# Fitting a nanobody to a Barstar family protein

How does a binder grip a surface that is both greasy and charged? The site on this Barstar family protein, from a Geminicoccaceae bacterium, mixes a tryptophan, prolines and small hydrophobic side chains with arginines and an aspartate. Covering the greasy parts frees water, but covering a charge without giving it a partner costs energy.

The target sequence: MSGWPRVARLDGRQRTKAAVMRKLRRDLRLPRHFGGNLDALFDSLTTDVGGPVRVSWHVTKGAAAGLGDDLAPLRRTMEEAAAERPDLEVAIRG

The starting nanobody: QVQLVESGGGLVQPGGSLRLSCAASGFTISNYLSSWVRQAPGEGFEWVSSIYPDGRTSDGDSAKGRFTTSRDDAKNTLYLQMSNLQPEDTGVYYCATLILFTPFDFEISWGQGTQVTVSS

Predicted complex (target, then binder):
Amino acid sequence: MSGWPRVARLDGRQRTKAAVMRKLRRDLRLPRHFGGNLDALFDSLTTDVGGPVRVSWHVTKGAAAGLGDDLAPLRRTMEEAAAERPDLEVAIRG
Amino acid sequence: QVQLVESGGGLVQPGGSLRLSCAASGFTISNYLSSWVRQAPGEGFEWVSSIYPDGRTSDGDSAKGRFTTSRDDAKNTLYLQMSNLQPEDTGVYYCATLILFTPFDFEISWGQGTQVTVSS
Repeated sequence: MSGWPRVARLDGRQRTKAAVMRKLRRDLRLPRHFGGNLDALFDSLTTDVGGPVRVSWHVTKGAAAGLGDDLAPLRRTMEEAAAERPDLEVAIRG
Repeated sequence: QVQLVESGGGLVQPGGSLRLSCAASGFTISNYLSSWVRQAPGEGFEWVSSIYPDGRTSDGDSAKGRFTTSRDDAKNTLYLQMSNLQPEDTGVYYCATLILFTPFDFEISWGQGTQVTVSS
């Protein structure tokens, strides 16, 4: 049963911004026109997908090192989207 | 063992009403987010509505104004009250619960579905 609720799991194997965006697109089934940038991510999480959405992210030391300066904007984008949308839950550890 | 069992589907005329039930066992339904989802023949799944542990509901476009999701915690059961049903509402209706063991360790439990057919 794929489809509902929409759930993305980031488990530390995503060590670049591109890998994070691919995992999110795949797990949440974001539309093909998803541009893989922070504005597109915010729009997808707040507007483009209907129904409950959950993102669970375990930021390992390796993922934090690989992401570098991309980590904080990615985290902030997801946290800001969750603040805008009650149906979106974001759990980030690390 | 976690189980969800839907019931209450059937054949109804356009404009009619049905109440679907989703009985949960093996866990407390009110602890988790639950959703009603439907699938028309040859189509993908469409989210219908959800109910949160605190009782807040969220409705998809197909449900707004016509369907009401509720929960009876004493019976460990979700309900979907459907009114003004139309042929486009025909499909198999499922309940699904996101069971969180931790914020990072979870499963989605699905029922087997109940058929709703709206036809004259």

Residues are numbered sequentially along each chain, not by an antibody scheme. Every structure and binding outcome here is computed, and none has been measured. Each step mutates the baseline, the best design so far.

## 1. Leu100Gln and Pro103Leu

In the binder's CDR3 loop, Leu100 rests on target Arg54, and the Pro103 backbone hydrogen-bonds to target Arg54 and Ser56. Does mutating both weaken or strengthen the predicted association?

It weakens it. Gln100 hydrogen-bonds to Arg54, while Leu103 touches target Ala91 but loses both backbone bonds. That may be a poor trade, though either mutation could be responsible.

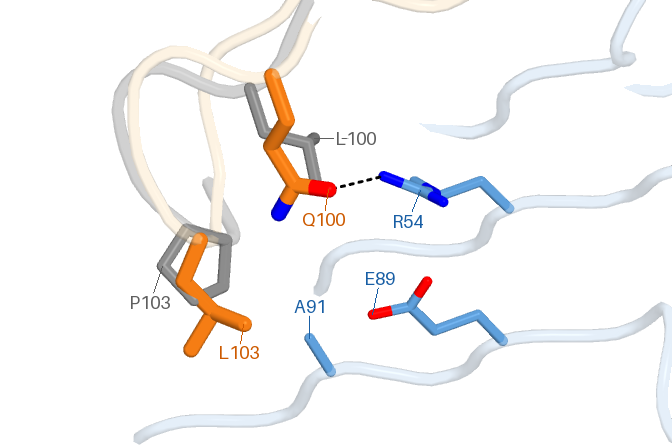
Leu100Gln and Pro103Leu near target Arg54, Glu89 and Ala91, with old side chains gray, new ones orange and target residues blue. Here and below, any dashes link polar atoms that lie close in one sampled model; the text goes by what most predictions agree on, which may be fewer bonds.

## 2. Phe104Ile

Phe104, also in CDR3, lies against target Ala91, Ile92 and Arg93. What happens to predicted affinity with isoleucine here?

It rises, and Phe104Ile joins the baseline. Ile104 keeps those contacts and adds target Ser56 and His58, although binder Pro103 loses its bond to Ser56. The branched side chain probably fits more snugly between these strands.

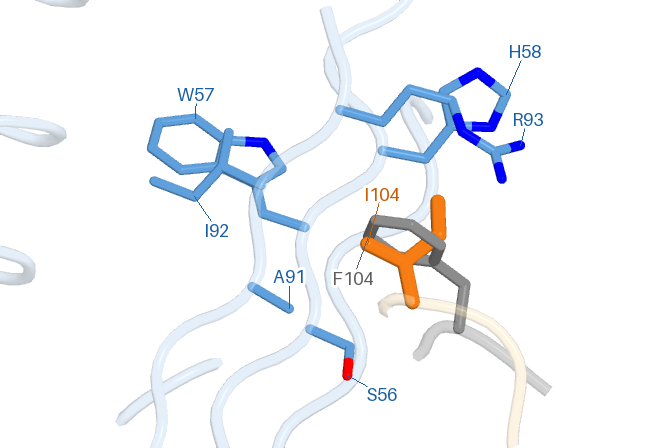
Phe104Ile beside target Ser56, His58, Ala91, Ile92 and Arg93.

## 3. Tyr52Phe and Phe106Tyr

CDR2's Tyr52 touches target Asp87. CDR3's Phe106 covers target Val7, Arg9, Arg54 and Ser56, with a backbone hydrogen bond to Arg9. What follows from exchanging their ring types?

Predicted binding is reduced. Phe52 adds target Pro52, but Tyr106 keeps only its packing on Val7 and Arg9. The losses at 106 are a plausible cause, though neither mutation is tested alone.

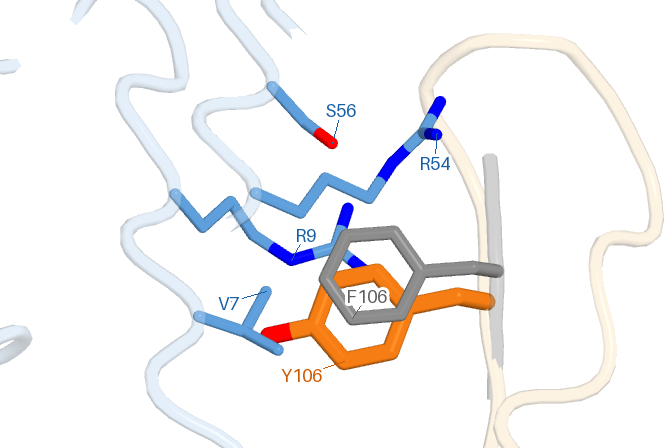
Phe106Tyr with target Val7, Arg9, Arg54 and Ser56.

## 4. Pro103Gly

The binder's Pro103 still bonds to target Arg54 through its backbone. Does a glycine variant retain, exceed or fall short of the baseline's predicted binding?

It falls far short, and no reliable bound structure emerges. Glycine's unusual flexibility may leave the loop too loose to present its neighbors.

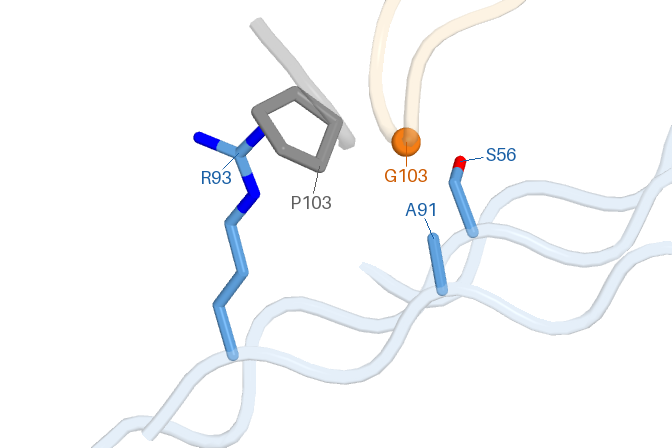
Pro103Gly near target Ser56, Ala91 and Arg93.

## 5. Ile104Ser

The binder's Ile104 nestles among target Ser56, His58, Ala91, Ile92 and Arg93. Would we expect serine to bind less well?

Yes, much weaker binding is predicted. Ser104 offers only a hydrogen bond to Arg93, and binder Phe106 and Ile108 slip off target Ser56 and Val7, respectively. One polar bond apparently cannot replace the packing.

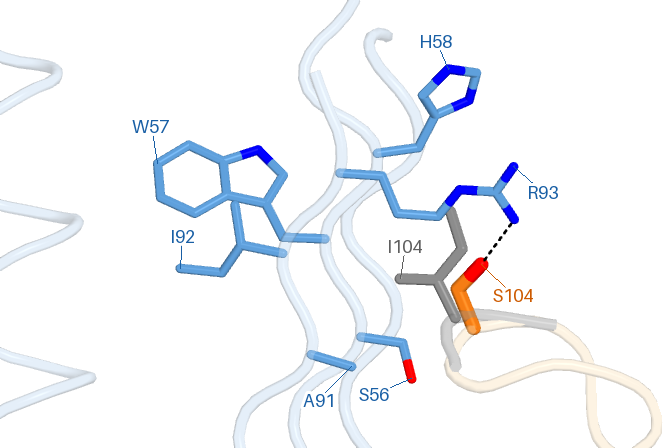
Ile104Ser among target Ser56, His58, Ala91, Ile92 and Arg93.

## 6. Tyr52Asp

The binder's Tyr52 leans on target Asp87. Does aspartate give the target a stronger predicted partner?

No, a far weaker one. Asp52 makes no lasting contact with the target, probably because it is short and repelled by Asp87's negative charge.

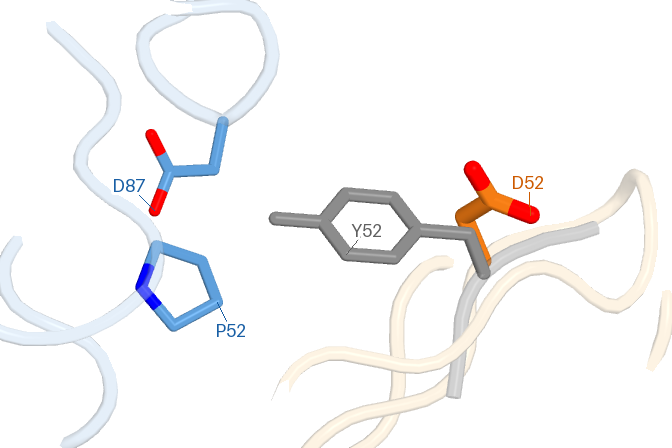
Tyr52Asp near target Pro52 and Asp87.

## 7. Ile108Phe

Late in CDR3, Ile108 touches target Pro5 and Val7. Does phenylalanine loosen or tighten the modelled association?

It does neither, so isoleucine stays. Phe108 keeps both contacts and reaches target Trp4. This spot seems to accept a larger hydrophobic group without rewarding it.

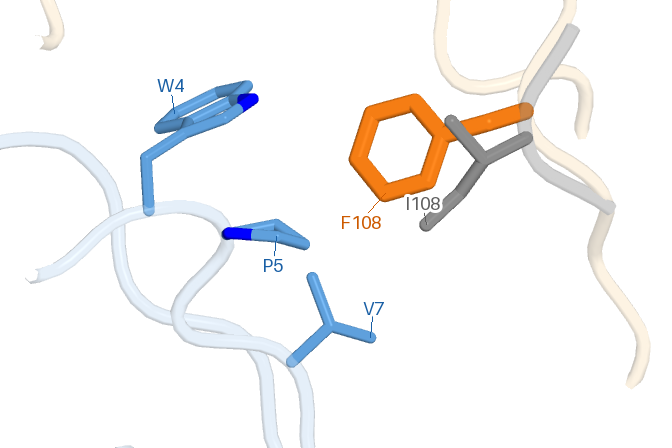
Ile108Phe against target Trp4, Pro5 and Val7.

## 8. Leu100Phe

The binder's Leu100 sits against target Arg54. What happens to predicted affinity when it becomes phenylalanine?

It falls sharply, and the binder has no dependable placement. Aromatic rings can stack on arginine, but there may be no room for one here.

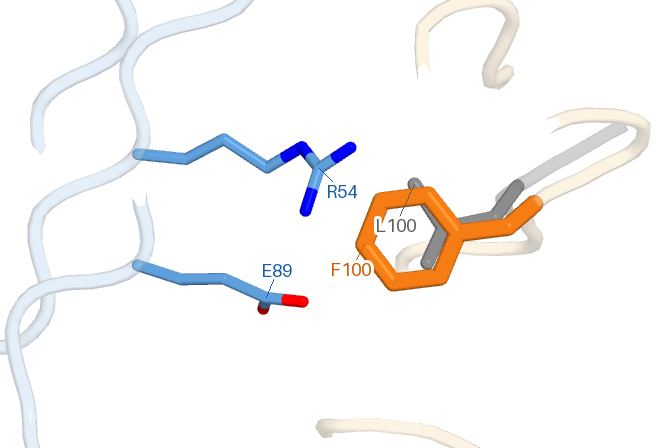
Leu100Phe near target Arg54 and Glu89.

## 9. Ile104Lys

The patch beneath binder Ile104 includes target His58, Ala91 and Arg93. What is the consequence of putting lysine there?

Predicted binding is greatly reduced, with no convincing complex. Lysine likely disrupts the hydrophobic fit while bringing a positive charge close to Arg93.

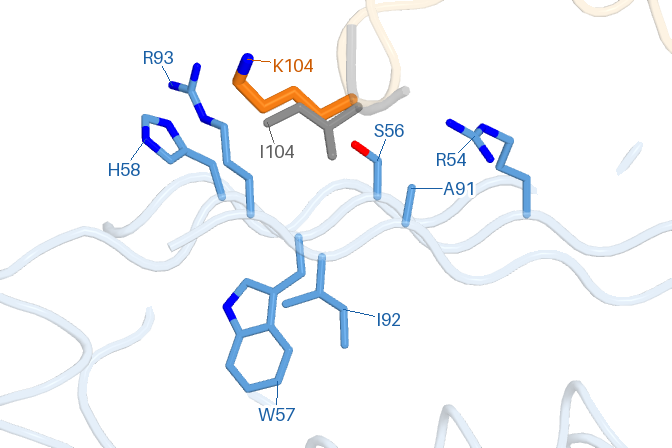
Ile104Lys with target Arg54, Ser56, His58, Ala91 and Arg93.

## 10. Ile104Gln

The binder's Ile104 bridges target Ser56 and His58 on one strand and Ala91 through Arg93 on another. Does uncharged glutamine match, beat or trail it in predicted binding?

It trails. Gln104 touches Ser56 and hydrogen-bonds to the Ala91 backbone, and binder Pro103 regains its bond to Ser56, but most of the isoleucine's packing disappears. Glutamine's length may explain why it suffers less than serine.

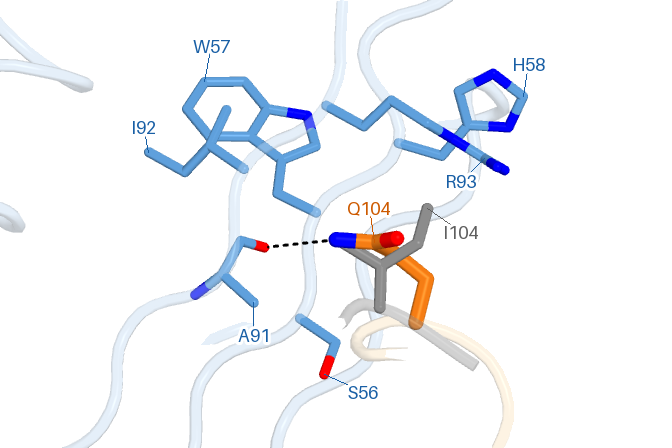
Ile104Gln among target Ser56, His58, Ala91, Ile92 and Arg93.

## 11. Leu98Gly

Near the start of CDR3, Leu98 contacts target Arg54. Should we anticipate weaker binding with glycine?

Yes, far weaker, and the model cannot settle on a bound arrangement. Removing the side chain may take away support for the loop as well as that contact.

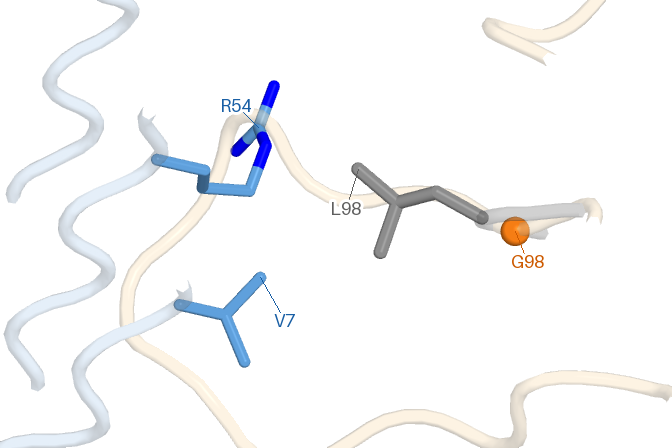
Leu98Gly laid onto the baseline's pose, with target Val7 and Arg54.

## 12. Leu98Arg

Arginine would put a long, charged side chain where binder Leu98 meets target Arg54. Does that make a stronger predicted partner?

No, a much weaker one, again without a trustworthy pose. Repulsion from Arg54 is plausible, and together with glycine this suggests that position 98 needs nonpolar bulk.

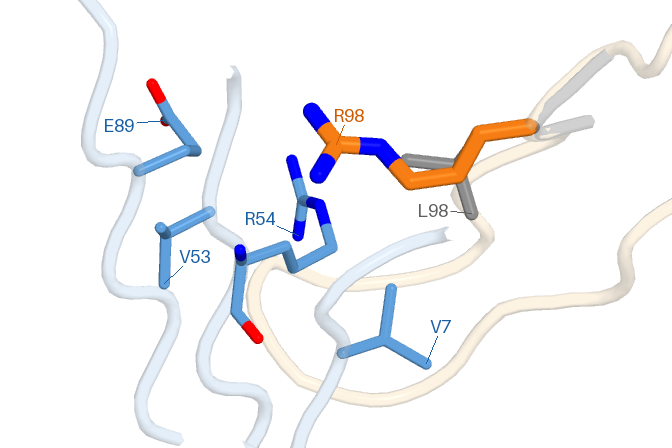
Leu98Arg laid onto the baseline's pose, with target Val7, Val53, Arg54 and Glu89.

## 13. Ser50Val

In CDR2, Ser50 touches target Pro52. Does valine strengthen or weaken the predicted association?

It weakens it. Val50 still touches Pro52, while binder Ile108 loses target Val7. The extra bulk might nudge the binder, but the contacts give no clear explanation.

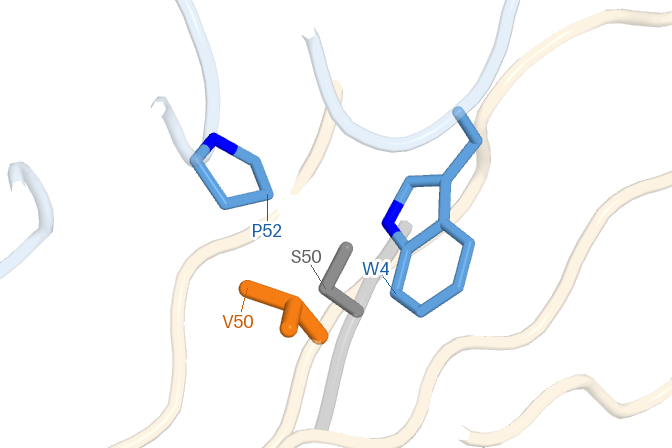
Ser50Val beside target Trp4 and Pro52.

## 14. Tyr52Leu and Leu98Ile

The binder's Tyr52 meets target Asp87, and its Leu98 meets target Arg54. How does predicted affinity respond to mutating both?

It rises, and both mutations carry forward. Leu52 contacts target Pro86 as well as Asp87, while Ile98 only grazes target Val7 and Arg54. Binder Leu33 and Arg56 also reach Asp87 and Pro86, respectively, and the Ile104 backbone bonds to target Ser56. The binder seems better seated, though neither mutation can take sole credit.

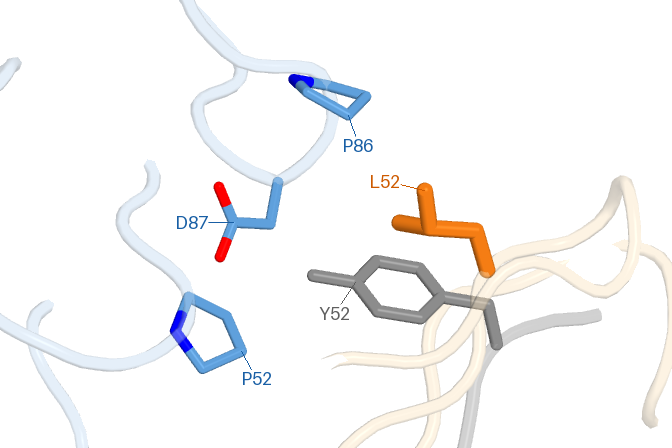
Tyr52Leu with target Pro52, Pro86 and Asp87.

## 15. Ser35Tyr and Ile104Phe

CDR1's Ser35 touches target Trp4. Binder Ile104 bonds to target Ser56 and packs against His58 and Ala91 through Arg93. What do two aromatic replacements mean for predicted binding?

It is essentially unaltered, so the baseline stands. Tyr35 hydrogen-bonds to the Trp4 backbone and packs against Trp4 and target Pro52. Phe104 loses His58 and the Ser56 bond. Since isoleucine beat phenylalanine earlier, a gain at 35 may be offsetting a loss at 104.

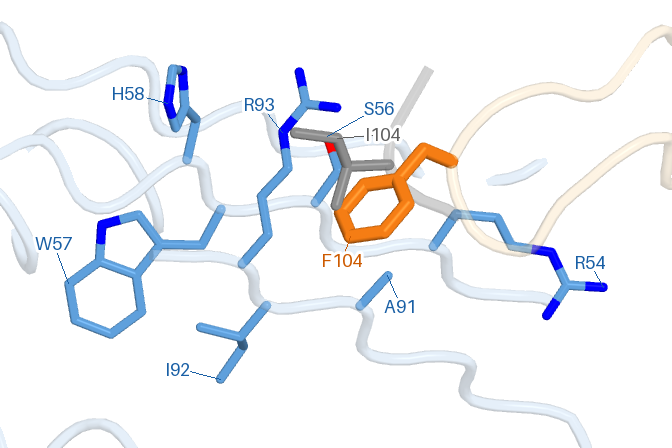
Ile104Phe among target Ser56, His58, Ala91, Ile92 and Arg93.

## 16. Leu33Trp and Ile108Gln

CDR1's Leu33 lies on target Pro52 and Asp87, and binder Ile108 on target Pro5 and Val7. Does this pair of mutations keep, surpass or miss the baseline's predicted binding?

It misses by a wide margin, with no credible docking. Tryptophan could crowd its site, or glutamine could spoil a hydrophobic contact, and this step cannot separate the two.

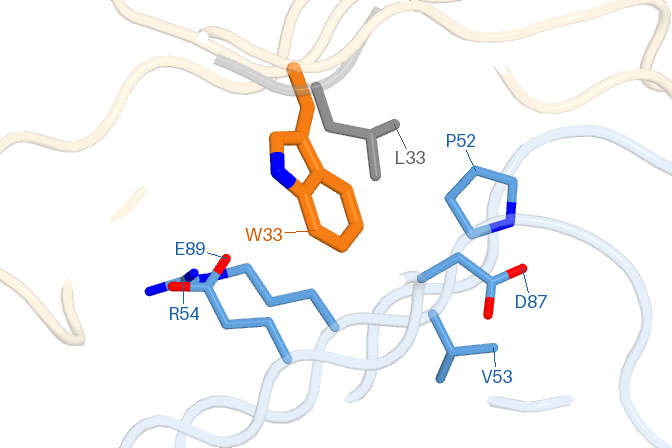
Leu33Trp near target Pro52, Arg54, Asp87 and Glu89.

## 17. Pro103Asp

The binder's Pro103 holds target Arg54 by a backbone hydrogen bond. Would we expect aspartate to bind less well?

No, better binding is predicted, and Pro103Asp enters the baseline. Asp103 preserves that bond and forms a salt bridge with target Arg93, although binder Ser35 and Ile104 lose target Trp4 and Ile92, respectively. Proline's ring is evidently dispensable, and aspartate probably succeeds by offering a complementary charge that glycine and leucine lack.

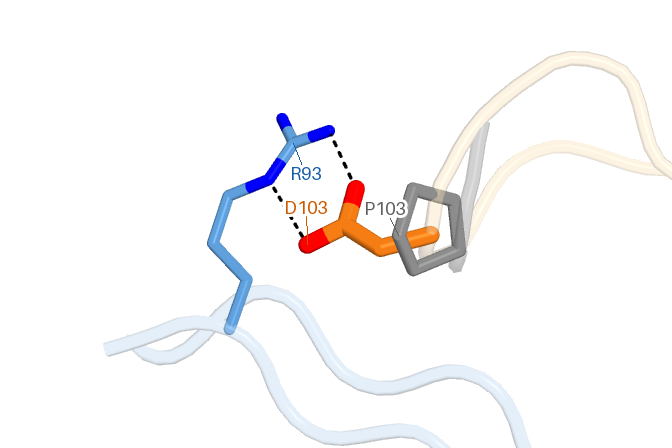
Pro103Asp with target Arg93.

## 18. Thr102Ile and Ile104Tyr

In CDR3, Thr102 just brushes target Arg93, while Ile104 bonds to target Ser56 and packs against His58, Ala91 and Arg93. Do these mutations yield a stronger predicted partner?

No, a far weaker one. Ile102 finds no stable contact, Tyr104 loses His58, and binder Asp103 loses both its backbone bond and its salt bridge. Binder Asp105 pairs with target Arg9, apparently without compensating. Either mutation may have displaced the loop.

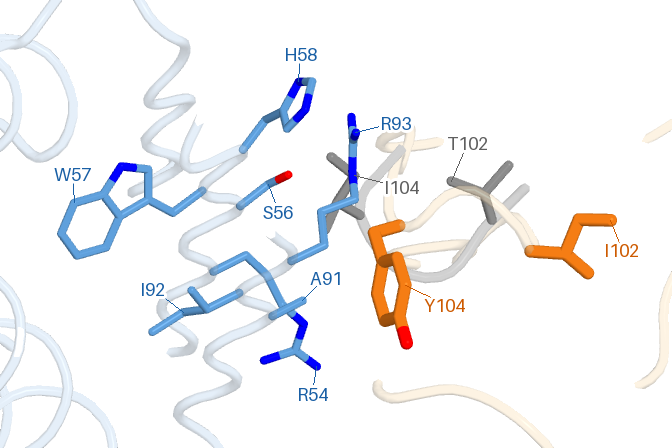
Thr102Ile and Ile104Tyr near target Arg54, Ser56, His58, Ala91 and Arg93.

## What this target wants

The best design is the one from step 17, carrying Tyr52Leu, Leu98Ile, Pro103Asp and Phe104Ile. Its interface is modelled with confidence, and its predicted binding is far better than the starting nanobody's.

Its sequence: QVQLVESGGGLVQPGGSLRLSCAASGFTISNYLSSWVRQAPGEGFEWVSSILPDGRTSDGDSAKGRFTTSRDDAKNTLYLQMSNLQPEDTGVYYCATIILFTDIDFEISWGQGTQVTVSS

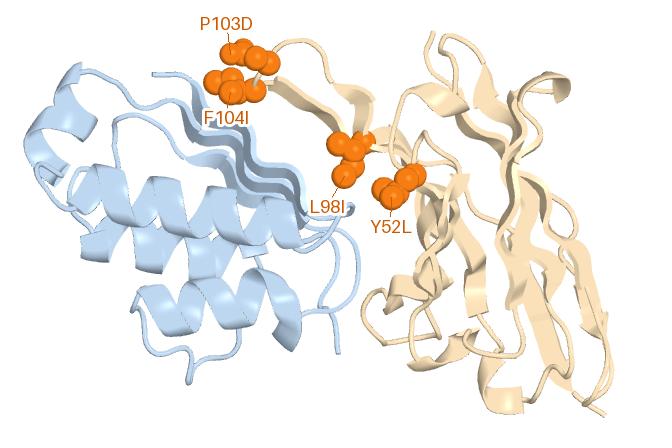
The whole final complex, with the target pale blue, the binder pale orange and side chains that differ from the start as orange spheres.

The predictions favor a CDR3 that combines backbone hydrogen bonds with well-fitted side chains along the target's strands. That means aspartate at binder position 103 to meet target Arg93, isoleucine at 104 against target His58 and Ala91, and phenylalanine at 106 across target Val7, Arg9, Arg54 and Ser56. Position 108 takes isoleucine or phenylalanine, while 98 and 100 do best with branched aliphatic residues.

Elsewhere, the favored design surrounds target Trp4 with the hydrophobic framework residues Val37, Phe45, Trp47 and Trp110, none of which is varied here. Binder Leu33 and Leu52 cover the target loops around Pro52, Pro86 and Asp87.

The predictions argue against glycine at binder positions 98 and 103, polar side chains at 104, and extra bulk at 50 or 100. They also disfavor like charges facing each other: aspartate near target Asp87, or arginine and lysine near the target's arginines.